The surface this binder covers is mostly helical, with greasy side chains set among acidic and basic ones, and loops at its edges. It belongs to the cytochrome c oxidase copper chaperone of a Cunninghamellaceae fungus, a small protein that helps deliver copper to the respiratory enzyme; the sequence here may be a single domain of it. The binder is a nanobody. Its structures, and the effect of each change on binding, are inferred from a structure prediction model's view of the interface, and nothing here is measured in a laboratory.

Residues are numbered sequentially along each chain, not by an antibody scheme.

Target: MTDSVKTTSTHSGELPIGKDGKPLKPCCACPETKKVRDQCIFDKGEEHCQGLIDAHLKCMRDLGFKI

Starting binder: QVQLVESGGGLVQAGDSLRLSCAASGRTSGTKSMAWFRQAPGKEREFVAAINLEGGSTYYADSVRGRFTISKDNAKNTVNLRMNSLKSEDTAIYYCAAARVSKVRYLVLDDFVPYWGQGTQVTVSS

This is the structural model for those sequences.
Amino acid sequence: MTDSVKTTSTHSGELPIGKDGKPLKPCCACPETKKVRDQCIFDKGEEHCQGLIDAHLKCMRDLGFKI
Amino acid sequence: QVQLVESGGGLVQAGDSLRLSCAASGRTSGTKSMAWFRQAPGKEREFVAAINLEGGSTYYADSVRGRFTISKDNAKNTVNLRMNSLKSEDTAIYYCAAARVSKVRYLVLDDFVPYWGQGTQVTVSS
């Protein structure tokens, strides 16, 4: 159940399935890489954060997200 | 802070067209892309379309490609979604989104999106 309008959403298409049998949510997967990516983008802008963006994308891809 | 206000929703019949608008206000200089998402009753919110605000490149979900067009008006700080050939499956609350990243493909997952509008209802009846 999606209960947060501010931070939680599900993209259409197929989401990878977590250990509990439920789809993983993009907002909440890979929280450590998400945190440092978001801090960097906020502080320095996207252009200075590619390494952290790539690390988060790798974590998401390793979980099965199609990005 | 970026505030997003959607408009243009309403009740239409299948086959009709609608144009949604999203006005961005506040401190918008760090915003590099905007997108539309939608959420149908009982479903998860899904990506619809995104646009790079500088270069104008676009990306669309497969379910709307060829029917919907996202465009920008930089002079008014607005992004529009023209929806043609509407189907009952397009019924949803449509949310405007803004992000600080320029690669619009990143917006297919909402985890890159820090700013959201309140949504506008689109209902397509047969």

In the starting model, CDR3 does most of the work, and Lys32 in CDR1 adds a salt bridge to target Glu47. Each variant below is built on the incumbent, the best design so far, and is compared with it.

Would V101I, Y106E and L109A, all in CDR3, be a step backward for this binder?

Result: Yes, predicted binding worsens, and the starting design stays the incumbent. There, Val101 packs against target Glu46, Tyr106 hydrogen-bonds to Gln50 and rests on Ile53 and Leu57, and Leu109 sits against Pro26, Phe65 and Ile67. The model finds no reliable placement for the three replacements. One likely factor is the negative charge of Glu106 beside greasy Ile53 and Leu57, though the changes are not tested separately.

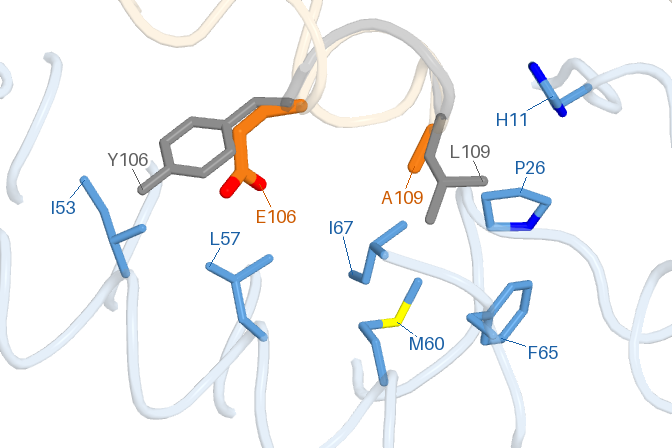
Close-up of Y106E and L109A laid onto the earlier design's pose, with the old side chains gray, the new ones orange and the target's residues, including Ile53, Leu57, Phe65 and Ile67, blue. In every panel, a dashed line is a polar contact in that particular model; a bond that most other predictions lack is treated as absent in the text.

I wonder if you could help me understand the effect of Y106F and V108F, two CDR3 changes, on how well the binder recognises the target.

Result: Recognition is predicted to suffer, so the incumbent stands. Tyr106 hydrogen-bonds to target Gln50 and packs on Ile53 and Leu57, while Val108 touches His11. Neither phenylalanine is placed with confidence. Phe106 keeps the aromatic ring but has no hydroxyl, so the lost hydrogen bond probably matters; the bulkier Phe108 may contribute too.

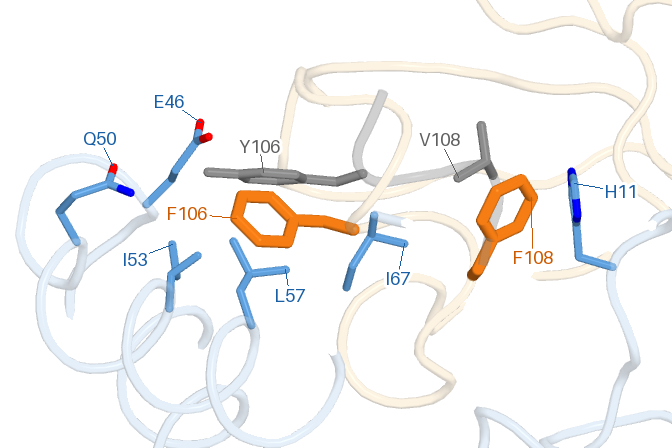
Close-up of Y106F and V108F laid onto the earlier design's pose, with target residues His11, Gln50, Ile53 and Leu57 among those drawn.

Up, down, or flat: binding after G30R in CDR1 and P114Q in CDR3?

Result: Up, by the model's prediction, and both changes carry forward into a new incumbent. Gly30 and Pro114 make no steady contact with the target. Arg30 hydrogen-bonds through its side chain to the backbone of Phe42 and packs on that residue, while Gln114 only just reaches Asp38. The pose also shifts: Lys103 gains a hydrogen bond to Gln50, and Phe112 loses Ile53. The gain plausibly owes something to the long, polar Arg30 filling an empty spot, but the pair is not separated.

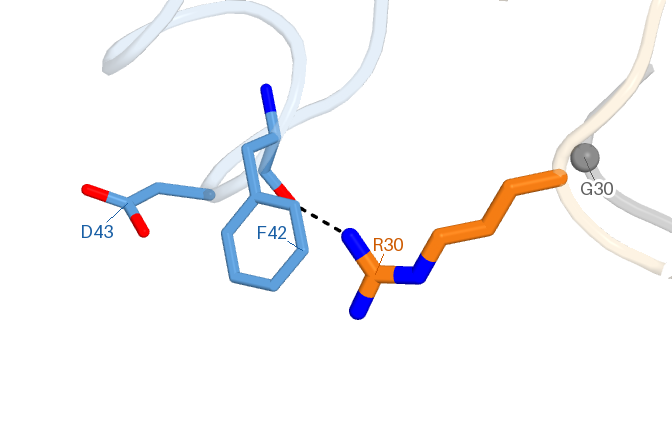
Close-up of G30R, with target residues Phe42 and Asp43 drawn.

Summarise the binding consequence of the V101T and D111Y variant, both changes in CDR3, for the target.

Result: Strongly reduced binding is predicted, and the incumbent is unchanged. Val101 packs on Glu46. Asp111 is busier: it forms a salt bridge with Arg37, hydrogen-bonds to His56, touches Pro26, and its backbone hydrogen-bonds to Arg37. Neither new residue has a dependable modelled position. Tyrosine is far larger than aspartate, so crowding at 111 is a reasonable suspicion.

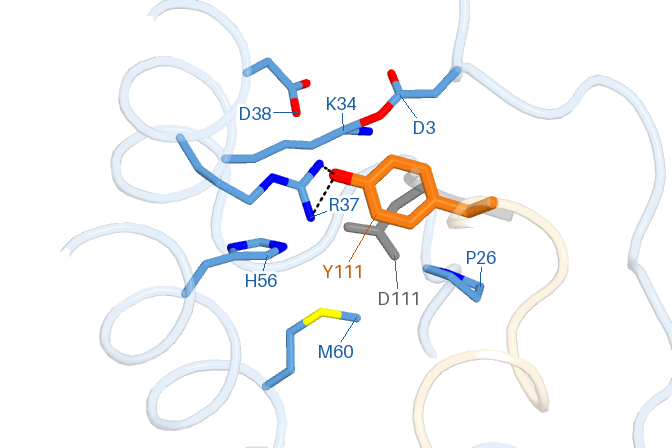
Close-up of D111Y, with target residues Pro26, Arg37, His56 and Met60 among those drawn.

Following R30Y in CDR1 and V101A in CDR3, how does the binder compare with the incumbent in its binding to the target?

Result: It is predicted to bind worse than the reference, which keeps its place. Arg30 holds the backbone of Phe42 and packs on its side, and Val101 lies against Glu46. The model is unsure where Tyr30 and Ala101 go. Alanine offers less surface than valine, a possible part of the loss, but the share due to Tyr30 is unknown.

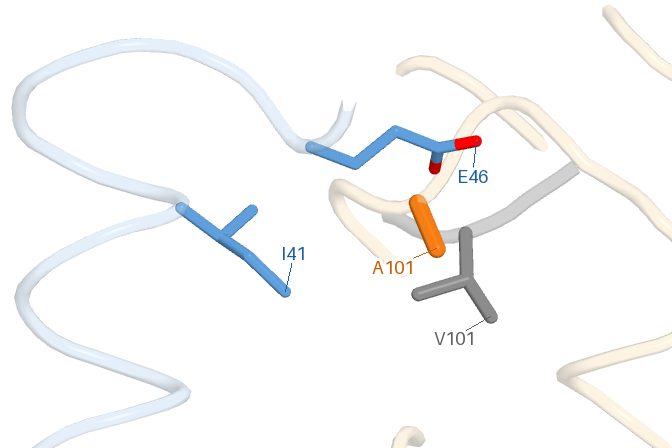
Close-up of V101A, with target residues Ile41 and Glu46 drawn.

Does the CDR3 pair K103L and L109M improve binding, or is it a liability?

Result: It's a liability, and a large one by prediction; the incumbent remains. Lys103 hydrogen-bonds to Gln50, and Leu109 packs on Pro26, Phe65 and Ile67. Neither replacement settles into a trustworthy pose. Leucine's side chain cannot hydrogen-bond to Gln50, which may explain some of the drop. Methionine is also greasy, so its contribution is harder to judge.

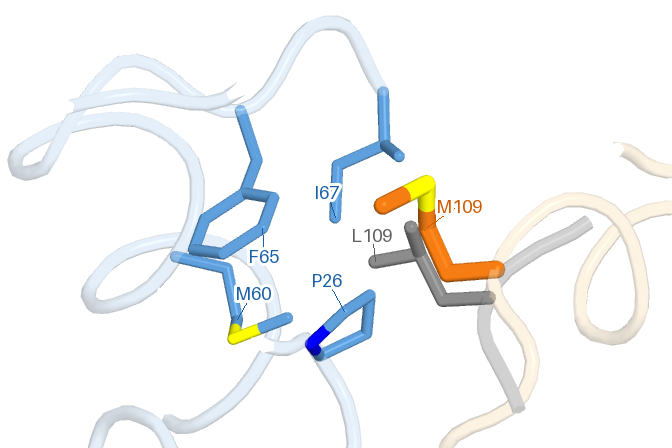
Close-up of L109M, with target residues Pro26, Met60, Phe65 and Ile67 drawn.

Would R30Y in CDR1 together with R100V in CDR3 be a step backward for this binder?

Result: Yes, predicted binding worsens, and the incumbent holds. Arg30 engages Phe42 by hydrogen bond and packing, while Arg100 packs on Ile41 and Phe42. The modelled positions of Tyr30 and Val100 are both uncertain. Valine is much shorter than arginine, so it probably covers less of Ile41 and Phe42, though Tyr30 may be as much to blame.

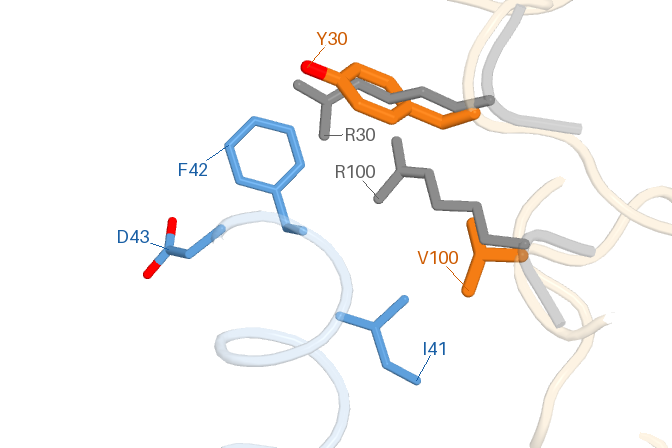
Close-up of R100V and R30Y, with target residues Ile41, Phe42 and Asp43 drawn.

I wonder if you could help me understand the effect of L109G and D111E, both in CDR3, on how well the binder recognises the target.

Result: Recognition is predicted to suffer badly, so nothing carries forward. Leu109 covers Pro26, Phe65 and Ile67; Asp111 pairs with Arg37, hydrogen-bonds to His56 and touches Pro26. No clear placement emerges for either new residue. Glycine has no side chain to cover that greasy patch, a likely cost. Glu111 keeps the negative charge, which evidently does not rescue the pair.

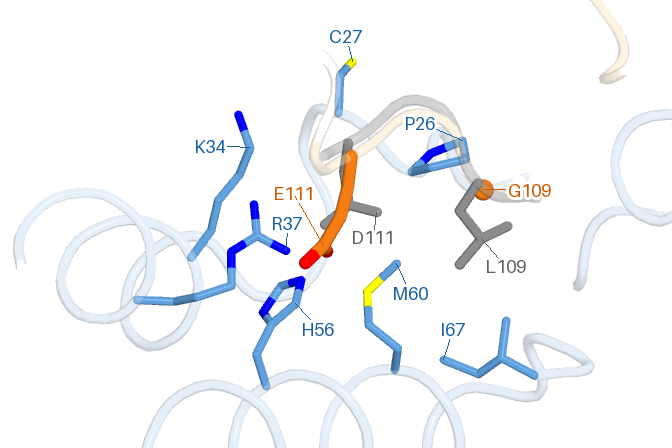
Close-up of D111E and L109G laid onto the earlier design's pose, with target residues Pro26, Arg37, His56 and Ile67 among those drawn.

Up, down, or flat: binding after K103R and D111T in CDR3?

Result: Up, as predicted, and both changes join the incumbent. Asp111's salt bridge to Arg37 disappears, but Thr111 hydrogen-bonds to Arg37, His56 and the backbone of Pro26, packs on Met60, and keeps its own backbone hydrogen bond to Arg37. Arg103 is only marginally in touch with Glu46 and Gln50, where Lys103 had hydrogen-bonded to Gln50. Nearby, Asp110 gains Cys27 and Phe112 gains Ile53, while Tyr106 loses Leu57 and Leu109 loses Phe65. A small polar residue seems to suit position 111 without needing a charge, although K103R may share the credit.

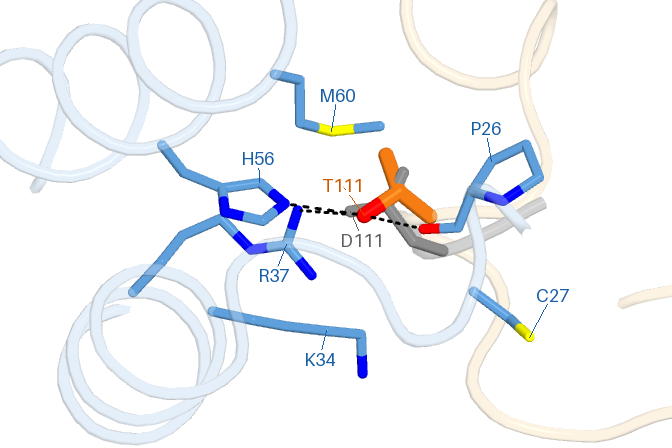
Close-up of D111T, with target residues Pro26, Arg37, His56 and Met60 among those drawn.

Summarise the binding consequence of the F112E and Q114Y variant, with both changes late in CDR3, for the target.

Result: Sharply reduced binding is predicted, and the incumbent stays. Phe112 packs on Arg37, Ile53 and Leu57, while Gln114 makes a marginal contact with Asp38. The model cannot place either replacement firmly. A charged glutamate is a poor match for Ile53 and Leu57, so losing the greasy ring is a likely contributor; the effect of Tyr114 cannot be separated.

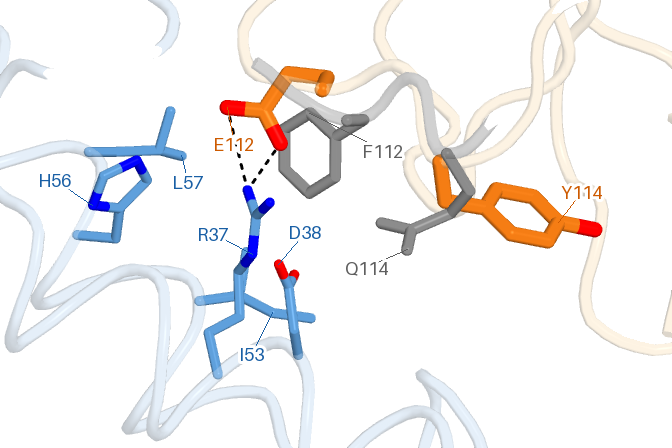
Close-up of F112E and Q114Y, with target residues Arg37, Asp38, Ile53 and Leu57 among those drawn.

Following Y106I and V108I in CDR3, how does the binder compare with the incumbent in its binding to the target?

Result: It is predicted to bind far worse than the reference, which is retained. Tyr106 hydrogen-bonds to Gln50 and packs on Ile53; Ile106 touches Leu57 instead. Val108 has no steady contact, and Ile108 gains only a faint one with Lys66 and Ile67. The pose shifts, and new salt bridges from Lys32 to Glu47 and Arg103 to Asp54 do not compensate, while Arg30 loses its packing on Phe42. Isoleucine cannot make tyrosine's hydrogen bond, which probably counts against it.

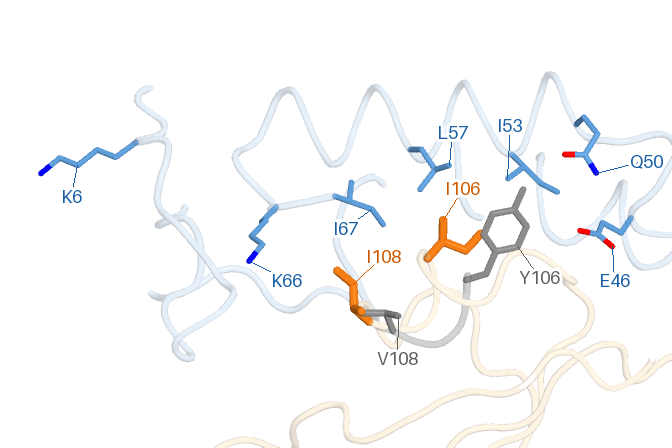
Close-up of Y106I and V108I, with target residues Gln50, Ile53, Leu57 and Ile67 among those drawn.

Does combining G55S in CDR2 with R100W and S102V in CDR3 improve binding, or is it a liability?

Result: It improves predicted binding, and all three changes enter the incumbent. Arg100 packs on Phe42 alone, whereas Trp100 covers Asp38, Ile41 and Phe42. Position 102 keeps its backbone hydrogen bond to Glu46, and position 55 touches nothing steadily before or after. In the shifted pose, Tyr106 gains packing on Glu46, while Thr111 loses its side-chain hydrogen bond to Arg37. Tryptophan's broad aromatic surface is the likeliest help, but the three changes are not isolated.

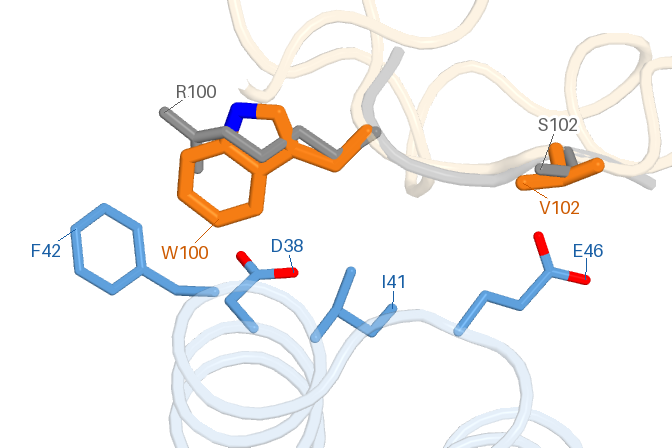
Close-up of R100W and S102V, with target residues Asp38, Ile41, Phe42 and Glu46 drawn.

Would W100L and Q114A, both in CDR3, be a step backward for this binder?

Result: Yes, predicted binding worsens by a wide margin, and the incumbent is kept. Leu100 still packs on Ile41 and Phe42 but no longer on Asp38. Gln114 hydrogen-bonds to Asp38, and Ala114 makes no steady contact. The pose moves, and framework Glu44 loses Ser12. Both changes remove contact with Asp38, a plausible shared cause.

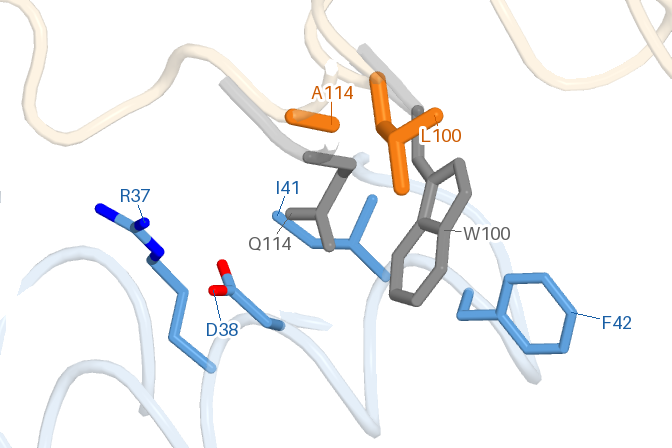
Close-up of W100L and Q114A, with target residues Arg37, Asp38, Ile41 and Phe42 drawn.

I wonder if you could help me understand the effect of Y106P and D110K, a CDR3 pair, on how well the binder recognises the target.

Result: Recognition is predicted to suffer greatly, leaving the incumbent as it is. Tyr106 packs on Glu46 and Ile53 and hydrogen-bonds to Gln50; Asp110 packs on Cys27 and hydrogen-bonds to its backbone. The replacements have no convincing modelled pose. Proline lacks both the aromatic ring and the hydroxyl of Tyr106, a probable loss, while the charge reversal at 110 may also hurt.

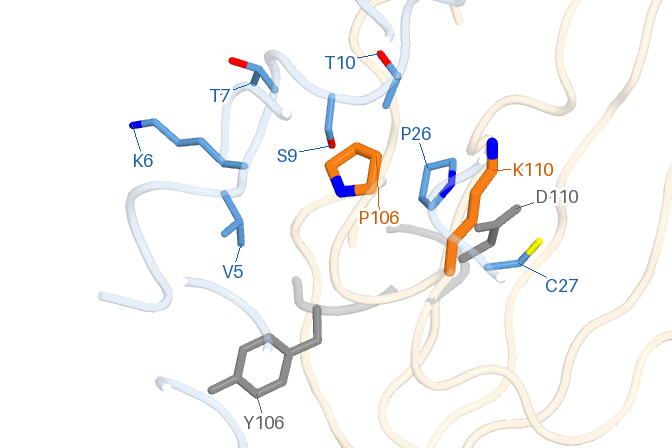
Close-up of Y106P and D110K laid onto the earlier design's pose, with target residues Val5, Lys6, Pro26 and Cys27 among those drawn.

Up, down, or flat: binding after W100L and Q114D in CDR3?

Result: Down, and steeply, according to the prediction; the incumbent persists. Trp100 spans Asp38, Ile41 and Phe42, and Gln114 hydrogen-bonds to Asp38. Neither Leu100 nor Asp114 is confidently positioned. Asp114 would bring a negative charge towards the target's own Asp38, so repulsion is a fair inference, alongside the loss of tryptophan.

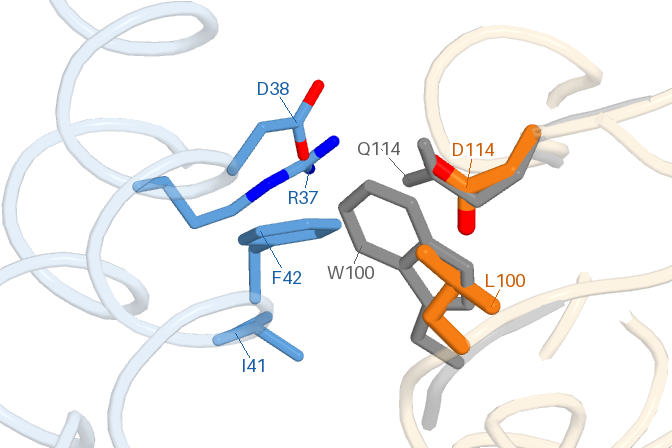
Close-up of W100L and Q114D laid onto the earlier design's pose, with target residues Arg37, Asp38, Ile41 and Phe42 drawn.

Summarise the binding consequence of the V102S and R105E variant, again in CDR3, for the target.

Result: Reduced binding is predicted, and the incumbent survives. Ser102 keeps the backbone hydrogen bond to Glu46 and adds one from its side chain. Arg105, however, forms a salt bridge with Asp3 that Glu105 cannot make, since both are acidic. Arg103 also loses its salt bridge and backbone hydrogen bond to Glu46. The lost charge pairing probably outweighs the extra hydrogen bond.

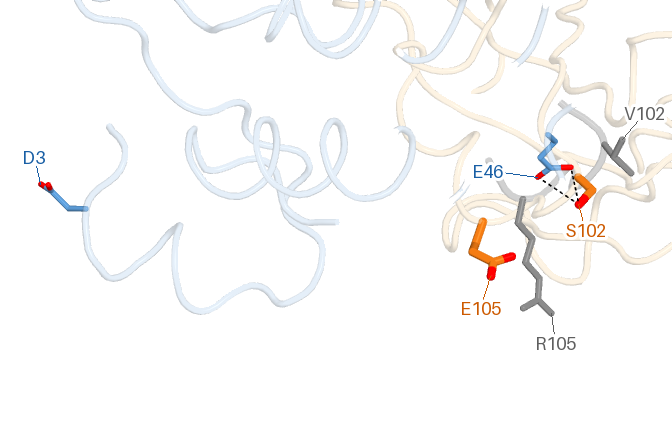
Close-up of V102S and R105E, with target residues Asp3 and Glu46 drawn.

Following R105Y and F112Y in CDR3, how does the binder compare with the incumbent in its binding to the target?

Result: It is predicted to bind comparably, so the incumbent is not replaced. Tyr105 swaps the salt bridge with Asp3 for a hydrogen bond. Tyr112 still packs on Arg37 but gives up Ile53 and Leu57. Thr111 trades its hydrogen bond to His56 for packing there and a hydrogen bond to Arg37, while Tyr106 loses Gln50. Gains and losses may roughly cancel.

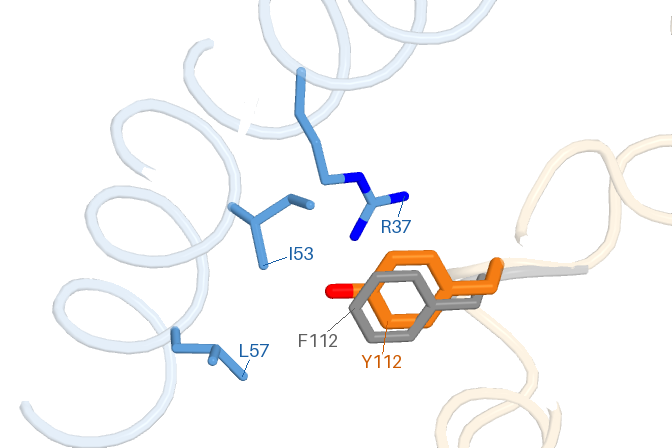
Close-up of F112Y, with target residues Arg37, Ile53 and Leu57 drawn.

Does pairing Y59D in CDR2 with F112W in CDR3 improve binding, or is it a liability?

Result: It's a liability, by prediction, and the incumbent stands. Trp112 keeps all of Phe112's packing on Arg37, Ile53 and Leu57. Asp59 loses only a slight contact with Lys6 and Thr7. Elsewhere, Tyr106 loses Glu46 and Gln50, and Glu44 loses Ser12. The contacts at the changed positions do not explain the drop.

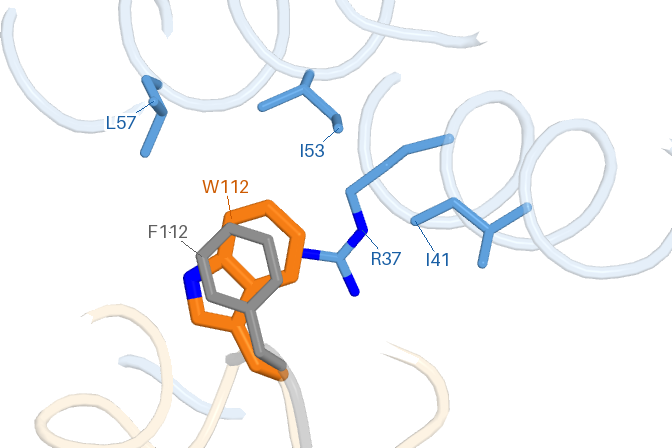
Close-up of F112W, with target residues Arg37, Ile41, Ile53 and Leu57 drawn.

Which design is best overall? It is the one carrying G30R, G55S, R100W, S102V, K103R, D111T and P114Q, predicted to bind far better than the starting binder.

Best design: QVQLVESGGGLVQAGDSLRLSCAASGRTSRTKSMAWFRQAPGKEREFVAAINLESGSTYYADSVRGRFTISKDNAKNTVNLRMNSLKSEDTAIYYCAAAWVVRVRYLVLDTFVQYWGQGTQVTVSS

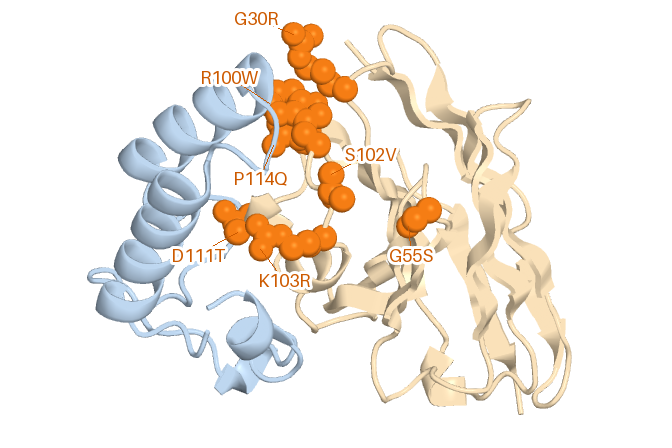
The whole final complex, with the target pale blue, the binder pale orange and the side chains that differ from the start shown as orange spheres.

So what does this target want from a binder? The predictions favor a CDR3-led interface with a large aromatic at 100, over Asp38, Ile41 and Phe42; leucine there fares badly in both pairs tested. They favor keeping Tyr106, which combines a ring with a hydrogen bond to Gln50, and an aromatic at 112 rather than an acid, though tryptophan brings no gain in its one pairing. Leucine at 109 and valine at 101 look worth keeping, since every replacement tried comes with a loss. Threonine suits 111, where tyrosine and glutamate appear in much weaker variants. Arginine at 30 and 103 and glutamine at 114 belong to the best design, and arginine at 105 can apparently give way to tyrosine but perhaps not to glutamate. What to avoid is added negative charge near Asp3 or Asp38, and small or poorly matched side chains against the greasy patches. Nearly all these changes are tested in company, so each preference is a lead to test alone, not a rule.